Target, a peptidase from Micrococcaceae: MSPGAERRNQRVEQIMWEVVDRLFETWADELQGINFAVRTAPTSASLERATARGETVPLGVATVRQERRNPHRSTRHVVLFRRPIETSAVDEHHLAHIVADVVIELVSEFLNVPPEEIDPIYGTGPHR

Starting nanobody, numbered sequentially along the chain: EVQLVESGGGLVQPGGSLRLSCAASGFAIGDAFMSWVRQAPGKGLEWIGRIIDSGDIRYNPSLKSLVTISRDNSKNTLYLQMNSLRAEDTATYYCARRHFTYDGDTLIYSVKAYWGQGTTVTVSS

The two are predicted to dock like this:
């Protein structure tokens, strides 16, 4: 039995890891060292930044986290915010495109590659 | 604690076949997302394919006709069957575990969790 399978197969989580696996077909070397996460709600820091800029609720963040015992080691994280993503979607098809676009945009920040060059699905969703 | 050990590499003639093995310990391979990657001399990593816990397999489209991934959960071992080998298939081959962790309500999908030491395949006459 795999108790973790139920959590990783929730709608947003499943779309996220499927997108990541698709990206690895082309970008395996470049994606080394990036963790992909789904958090239920935005972090306080992300909300504070969006509020200070007059922006809407963020759908995710690309961030670098320091390891607790070794500050010279850090890990790059792509973090999706499940509730804002779900609130933005009008149906399942739209949800899948939002998740893909958010992952690709945040990966684009780390790779310094335009999102259109990362995955041709980028920006093809029903409501832009 | 978690270990992955690749074996089965060696010298093979063009057109030949090899089966690589990845023996896992510290976790049940049938509950994991497992992948094969390779690195040719002087090149970056090339993804070969992966198998997930349900048994679903996906391959790099450019390699799909040349490779077959399988696993034996009773032996906790992942396999890569390679056929019709060419000189460009000369590389070090690695198995890897993709890893899910949980930090409270946050799911984390990590792609660098564990790698084996690799097994070298040389295709040469």
């Amino acid at each position: 039995m795999s108790p973790g399978a139920e959590r990783r197969n929730q709608r947003v989580e499943q779309i996220m890891w499927e997108v990541v696996d698709r990206l690895f077909e082309t970008w395996a070397d470049e994606l080394q060292g990036i963790n992909f996460a789904v958090r239920t709600a935005p972090t306080s820091a992300s909300l504070e930044r969006a509020t200070a800029r007059g922006e809407t609720v963020p759908l995710g963040v690309a961030t670098v986290r320091q390891e607790r015992r070794n500050p010279h080691r850090s890990t790059r994280h792509v973090v999706l915010f499940r509730r804002p993503i779900e609130t933005s979607a009008v149906d399942e098809h739209h949800l899948a495109h939002i998740v893909a676009d958010v992952v690709i945009e945040l990966v684009s920040e780390f790779l310094n590659v335009p999102p259109e060059e990362i995955d041709p699905i980028y920006g093809t969703g029903p409501h832009r | 604690e978690v270990q992955l050990v690749e074996s089965g590499g060696g010298l093979v003639q063009p057109g030949g076949s090899l089966r690589l093995s990845c023996a896992a310990s510290g976790f049940a391979i049938g509950d994991a997302f497992m992948s094969w990657v390779r690195q040719a001399p002087g090149k970056g990593l090339e993804w070969i394919g992966r198998i997930i816990d349900s048994g679903d397999i996906r391959y790099n489209p450019s390699l799909k006709s040349l490779v077959t991934i399988s696993r034996d959960n009773s032996k906790n071992t992942l396999y890569l069957q390679m056929n019709s080998l060419r000189a460009e298939d000369t590389a070090t081959y690695y198995c890897a575990r993709r890893h899910f962790t949980y930090d409270g309500d946050t799911l984390i999908y990590s792609v660098k969790a564990y790698w084996g030491q690799g097994t070298t395949v040389t295709v040469s006459s």

All structures and binding outcomes here are computer predictions, not measurements.

## Mutant 1

After the edits Phe33 to Arg in CDR1 and Thr106 to Val in CDR3, the binder is predicted to hold the target far more loosely than the starting design does. Phe33 originally rests against the target's Arg8 and Trp17, and Thr106 against its Arg39. The mutant has no reliable pose, so repulsion between the new arginine and target Arg8 is only a possible cause. The starting design remains the current lead.

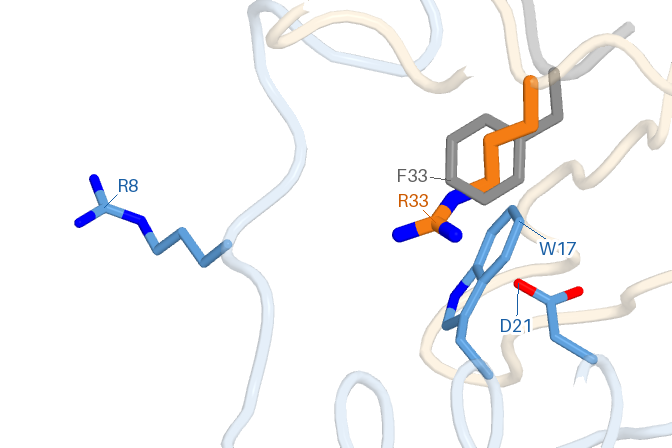
Phe33 to Arg, with the old side chain gray, the new one orange, and target Arg8, Trp17 and Asp21 blue. Each close-up shows one of several predicted models, with close polar atoms joined by dashes; the text follows the consensus of the predictions, so the two can differ.

## Mutant 2

With Phe33 to Trp and Thr106 to Gly, we'd expect binding to be much weaker than the current lead's. The binder cannot be placed with confidence. Tryptophan may be too bulky beside target Arg8 and Trp17, while glycine removes the side chain that meets target Arg39 and may loosen the loop.

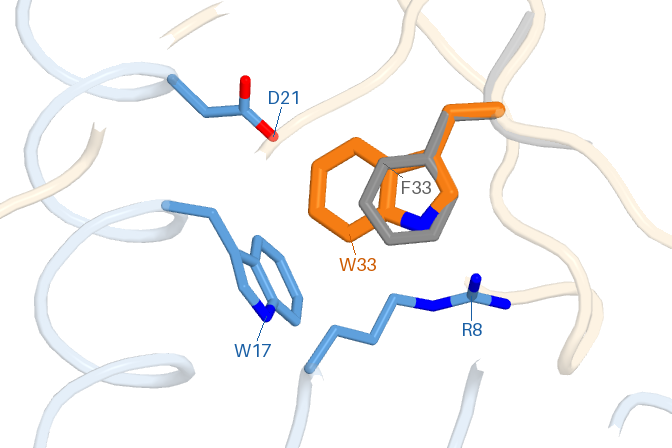
Phe33 to Trp, overlaid on the earlier pose, with target Arg8, Trp17 and Asp21.

## Mutant 3

Introduced together into CDR3, Arg98 to Ala and Val111 to Pro are a large improvement for predicted binding. Ala98 gives up the arginine's salt bridge to target Asp21 and its contact with Phe24. Pro111 keeps the valine's contact with target Phe24 and also reaches Val20 and Phe36, suggesting that its compact ring suits this hydrophobic patch.

Elsewhere, binder Arg58 gains a salt bridge to target Glu25, Phe100 meets target Pro3, and Tyr102 hydrogen bonds to target Glu13. Binder Ile108 loses its packing against target Asn35, and Tyr109 its hydrogen bond to target Asp21. Neither edit can be credited alone, and both carry forward in the new lead.

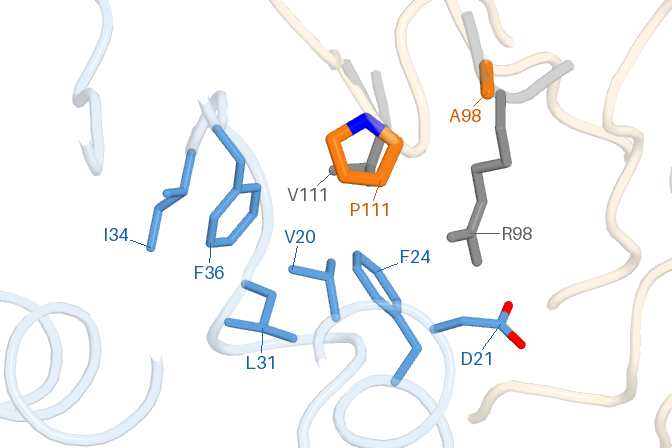
Val111 to Pro and Arg98 to Ala, with target Val20, Asp21, Phe24 and Phe36.

## Mutant 4

For Asp53 to Met in CDR2 and Pro111 to Met, the computed result is a heavy loss of binding relative to the current lead. In the lead, Asp53 touches target Gly4, and Pro111 sits against target Val20, Phe24 and Phe36. No dependable pose emerges. Methionine is hydrophobic, but its long, flexible chain may fit that patch less well than proline does.

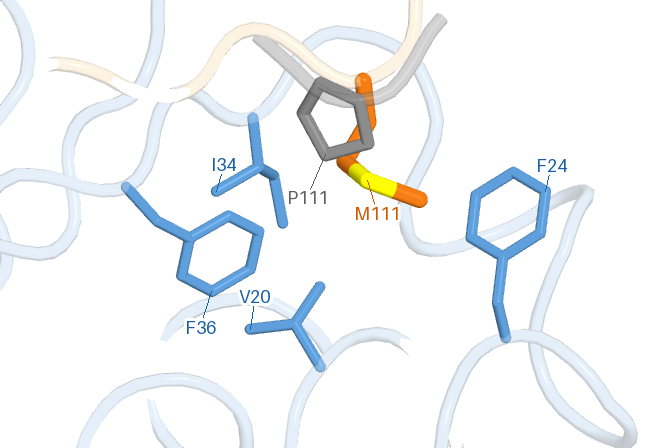
Pro111 to Met, with target Val20, Phe24, Ile34 and Phe36.

## Mutant 5

Tyr102 to Phe and Asp105 to Leu, both in CDR3: predicted binding deteriorates sharply versus the current lead. Tyr102 lies against target Arg7 and hydrogen bonds to Glu13, while Asp105 hydrogen bonds to target Thr40. Both edits strip polar groups from a polar part of the interface, a plausible cost, though there is no trustworthy pose to check it against.

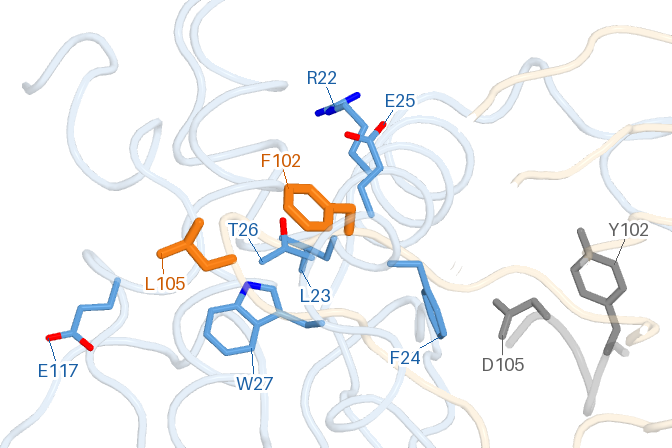
Tyr102 to Phe and Asp105 to Leu, overlaid on the earlier pose, with target Arg22 through Trp27 and Glu117.

## Mutant 6

By the model's reckoning, the mutant with Ser110 to Trp and Pro111 to Val is a far weaker binder than the current lead. Its placement is uncertain. Ser110 hydrogen bonds to Asn35 on a target strand, where tryptophan may be too large. Restoring valine could also forfeit the proline's reach to target Val20 and Phe36.

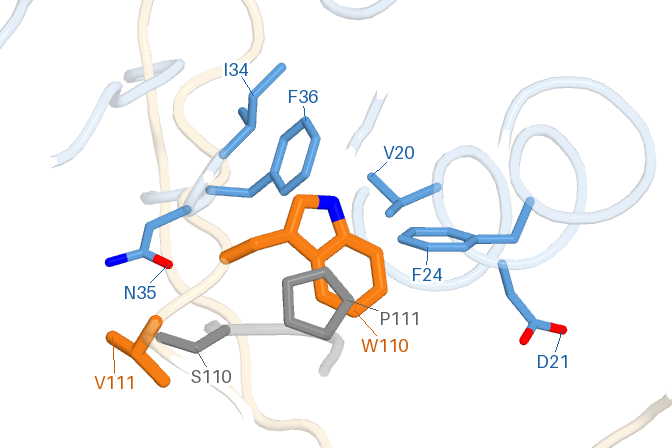
Pro111 to Val and Ser110 to Trp, overlaid on the earlier pose, with target Val20, Phe24, Asn35 and Phe36.

## Mutant 7

After Arg50 to His and Ser54 to Gln in CDR2, the modelled binder grips the target much more loosely than the current lead does. Arg50 forms a salt bridge with target Asp21, whereas Ser54 has no consistent partner. A shorter, mostly neutral histidine is unlikely to preserve that bridge, although the mutant yields no convincing pose to show this.

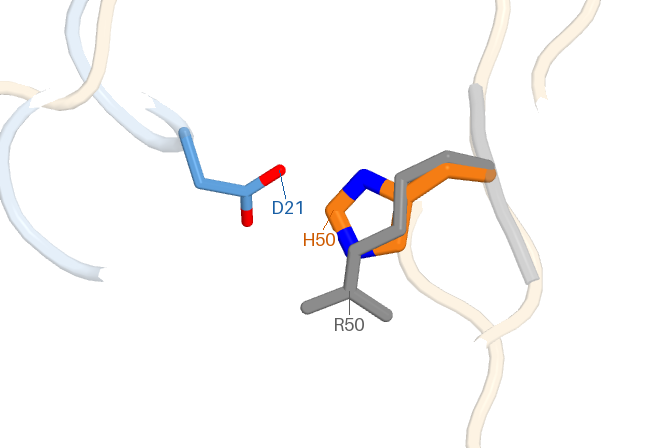
Arg50 to His, overlaid on the earlier pose, with target Asp21.

## Mutant 8

For His99 to Glu and Leu107 to Asn in CDR3, we'd expect binding to be stronger than the current lead's. Position 99 makes no lasting target contact before or after. Asn107 retains the leucine's packing against target Glu13 and its backbone hydrogen bond with Val38, then adds a hydrogen bond to Glu13 and contact with Arg7. An amide plausibly suits these charged neighbours better than a hydrocarbon, though Glu99 could contribute indirectly.

Binder Asp105 also gains a salt bridge to target Arg39. In exchange, Tyr102 loses its hydrogen bond to target Glu13, Phe100 its contact with target Pro3, and Tyr109 its contact with target Met16. This mutant becomes the current lead.

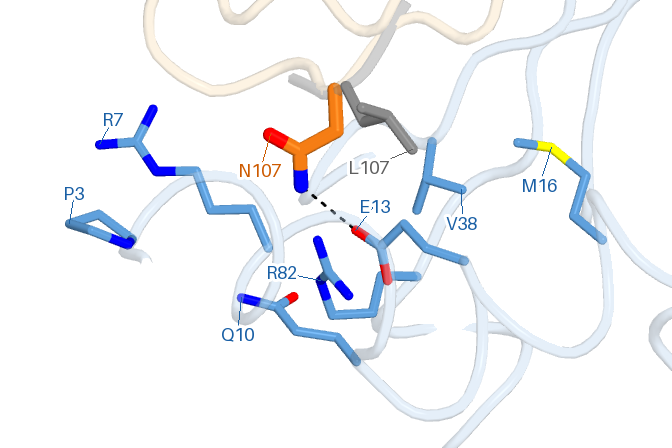
Leu107 to Asn, with target residues including Arg7, Glu13, Met16 and Val38.

## Mutant 9

Introduced into this binder, Arg50 to Tyr and Thr106 to Met are a major setback for predicted binding. Tyr50 loses the salt bridge to target Asp21 and only grazes Trp17. The binder shifts, with Met106 touching target Arg65 and Val79 as well as Arg39, and binder Asp103 pairing with Arg65. Meanwhile, Phe33 leaves target Arg8, and Arg58 leaves target Arg22 and Glu25. The new contacts apparently cannot repay those lost along the target's helices.

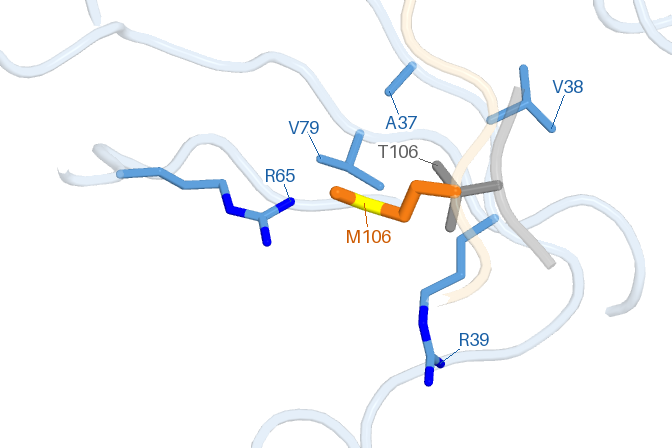
Thr106 to Met, with target Ala37, Val38, Arg39, Arg65 and Val79.

## Mutant 10

When binding is computed for Phe100 to Ile and Thr106 to Val, the result is a large loss relative to the current lead. Phe100 in CDR3 lies against target Arg8 and Trp17, but isoleucine merely brushes Trp17. Val106 still meets target Arg39. The pose moves, separating binder Phe33 and Asp53 from target Arg8, and framework Leu45 from target Gln32. A flat ring may serve the arginine and tryptophan better than a branched chain.

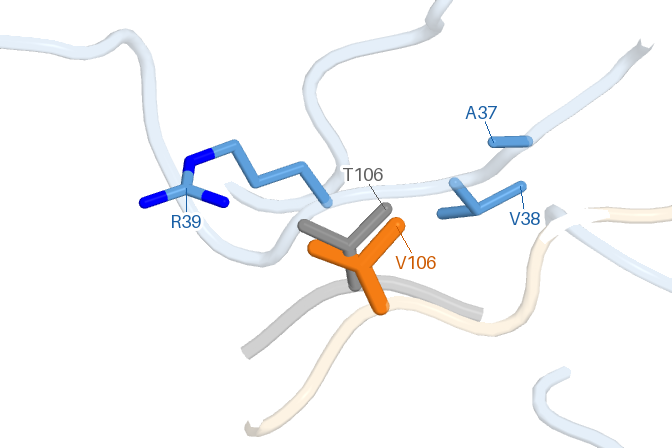
Thr106 to Val, with target Ala37, Val38 and Arg39.

## Mutant 11

Phe100 to Leu with Thr106 to Val: modelled binding falls far below the current lead's. This time no credible pose shows what becomes of the contacts with target Arg8, Trp17 and Arg39. The result fits a preference for an aromatic residue at position 100, but both aliphatic replacements come with Val106, which could itself be responsible.

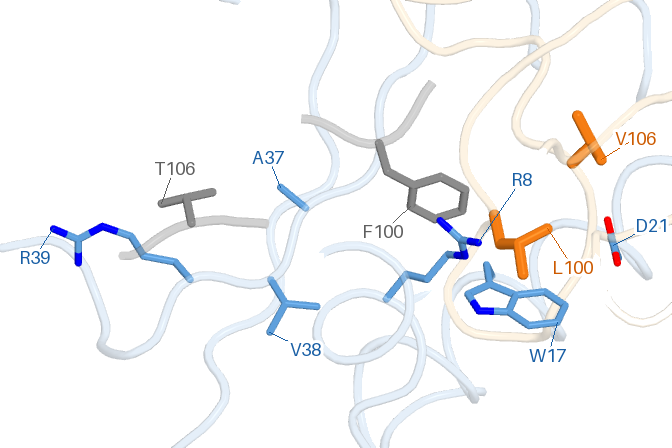
Phe100 to Leu and Thr106 to Val, overlaid on the earlier pose, with target Arg8, Trp17 and Arg39.

## Mutant 12

The model rates the mutant carrying Asp31 to Gln and Ser110 to Tyr a much weaker binder than the current lead. Asp31 in CDR1 only skims target Arg8, and glutamine finds no stable contact. Tyr110 loses the serine's hydrogen bond to target Asn35 and lightly touches Arg65 in a shifted pose. Binder Arg58 and Trp115 also part from target Arg22 and Gln32, respectively. As with tryptophan, a large ring at position 110 may not fit beside the strand.

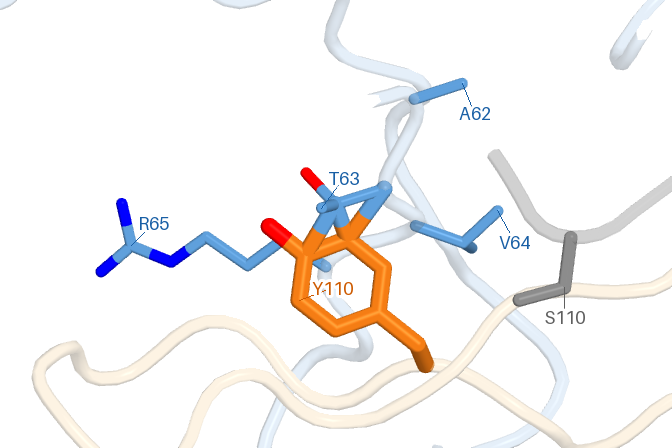
Ser110 to Tyr, with the old binder overlaid on the new pose beside target Ala62 through Arg65.

## Mutant 13

After Ile52 to Thr and Thr106 to Val, the binder is expected to hold on far less tightly than the current lead. In the lead, Ile52 of CDR2 has only a glancing contact with target Trp17, and Thr106 rests on target Arg39. These modest contacts do not explain so large a drop, and the mutant's pose is unresolved.

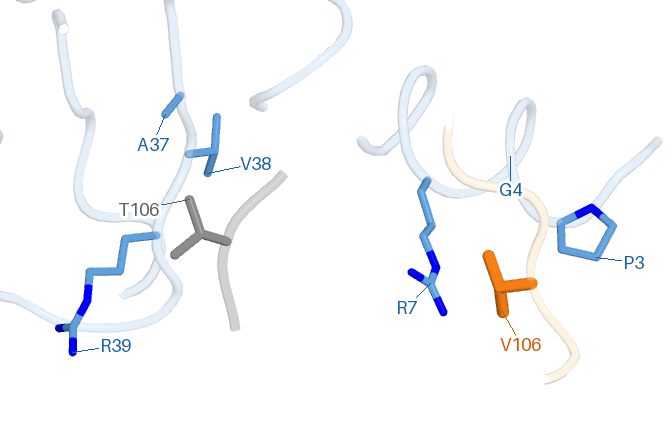
Thr106 to Val, overlaid on the earlier pose, with target residues including Arg7, Val38 and Arg39.

## Mutant 14

With Arg58 to Tyr and Thr106 to Val, we'd expect far weaker binding than the current lead's. Arg58 in CDR2 lies against target Arg22 and forms a salt bridge with Glu25, which tyrosine cannot reproduce. No reliable pose is available. The recurring Val106 is also suspect, since it matches threonine's shape but lacks a hydroxyl that might support the loop.

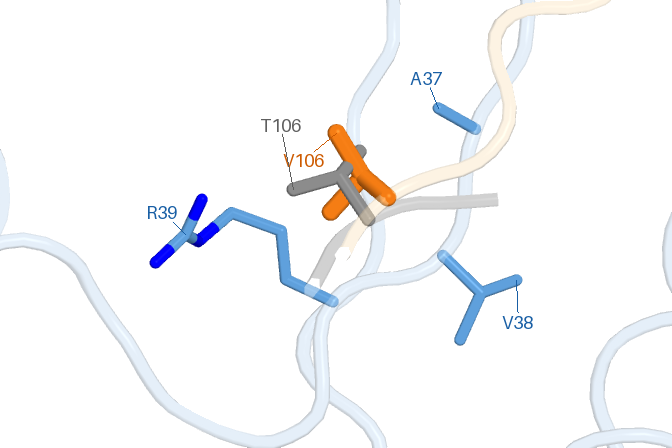
Thr106 to Val, beside target Ala37, Val38 and Arg39.

## Mutant 15

Introduced into CDR3, Ile108 to Val and Tyr109 to Lys are a severe setback for predicted binding against the current lead. Ile108 makes only faint contact with target Asn35, Phe36 and Ala37. Tyr109 nestles against target Trp17, Val20 and Phe36 and shares a backbone hydrogen bond with Phe36. A charge in that hydrophobic patch seems the likelier cause, though the mutant cannot be positioned reliably.

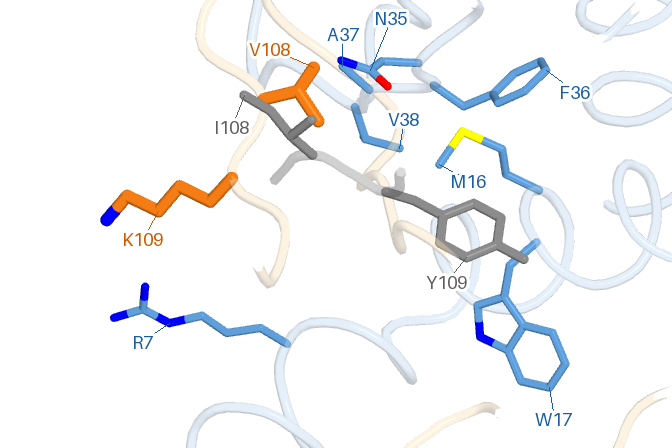
Tyr109 to Lys and Ile108 to Val, overlaid on the earlier pose, with target Trp17, Asn35, Phe36 and Ala37.

## The resulting design

Mutant 8 is the best overall and is predicted to bind far better than the starting design. It carries Arg98 to Ala, His99 to Glu, Leu107 to Asn and Val111 to Pro.

Its sequence: EVQLVESGGGLVQPGGSLRLSCAASGFAIGDAFMSWVRQAPGKGLEWIGRIIDSGDIRYNPSLKSLVTISRDNSKNTLYLQMNSLRAEDTATYYCARAEFTYDGDTNIYSPKAYWGQGTTVTVSS

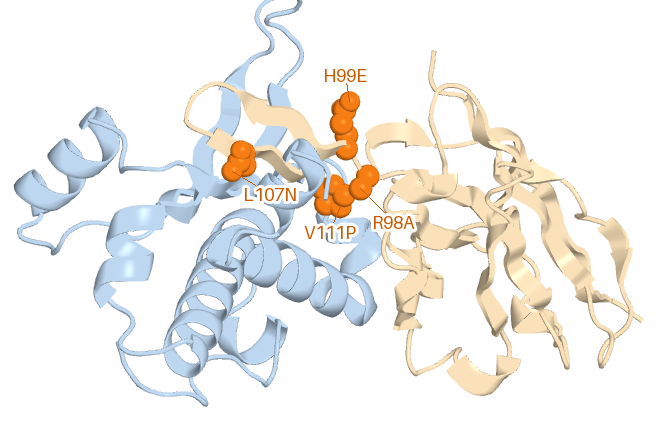
The final complex, with the target pale blue, the binder pale orange, and side chains that differ from the start as orange spheres.

## What this target wants

The predictions favor a CDR3 that runs along the target's strand, with backbone hydrogen bonds from binder positions 105, 107 and 109 to target Thr40, Val38 and Phe36. Modest polar side chains suit this stretch, with Asp105 facing target Arg39, Asn107 facing Glu13 and Ser110 facing Asn35.

They also favor rings against the target's helices. Binder Phe33 and Phe100 meet target Arg8 and Trp17, and Tyr102 meets Arg7, while Tyr109 and a compact Pro111 cover the patch formed by target Trp17, Val20, Phe24 and Phe36. Arginines at binder positions 50 and 58 complement target Asp21 and Glu25, whereas the one at 98 is dispensable, at least alongside Pro111.

The predictions argue against bulk at 110, charge at 33 or 109, aliphatic residues at 100, and replacing Arg50, Arg58 or Pro111. Thr106 is best retained, since every mutant that alters it fares far worse. All edits come in pairs, however, so each single-position preference remains an inference.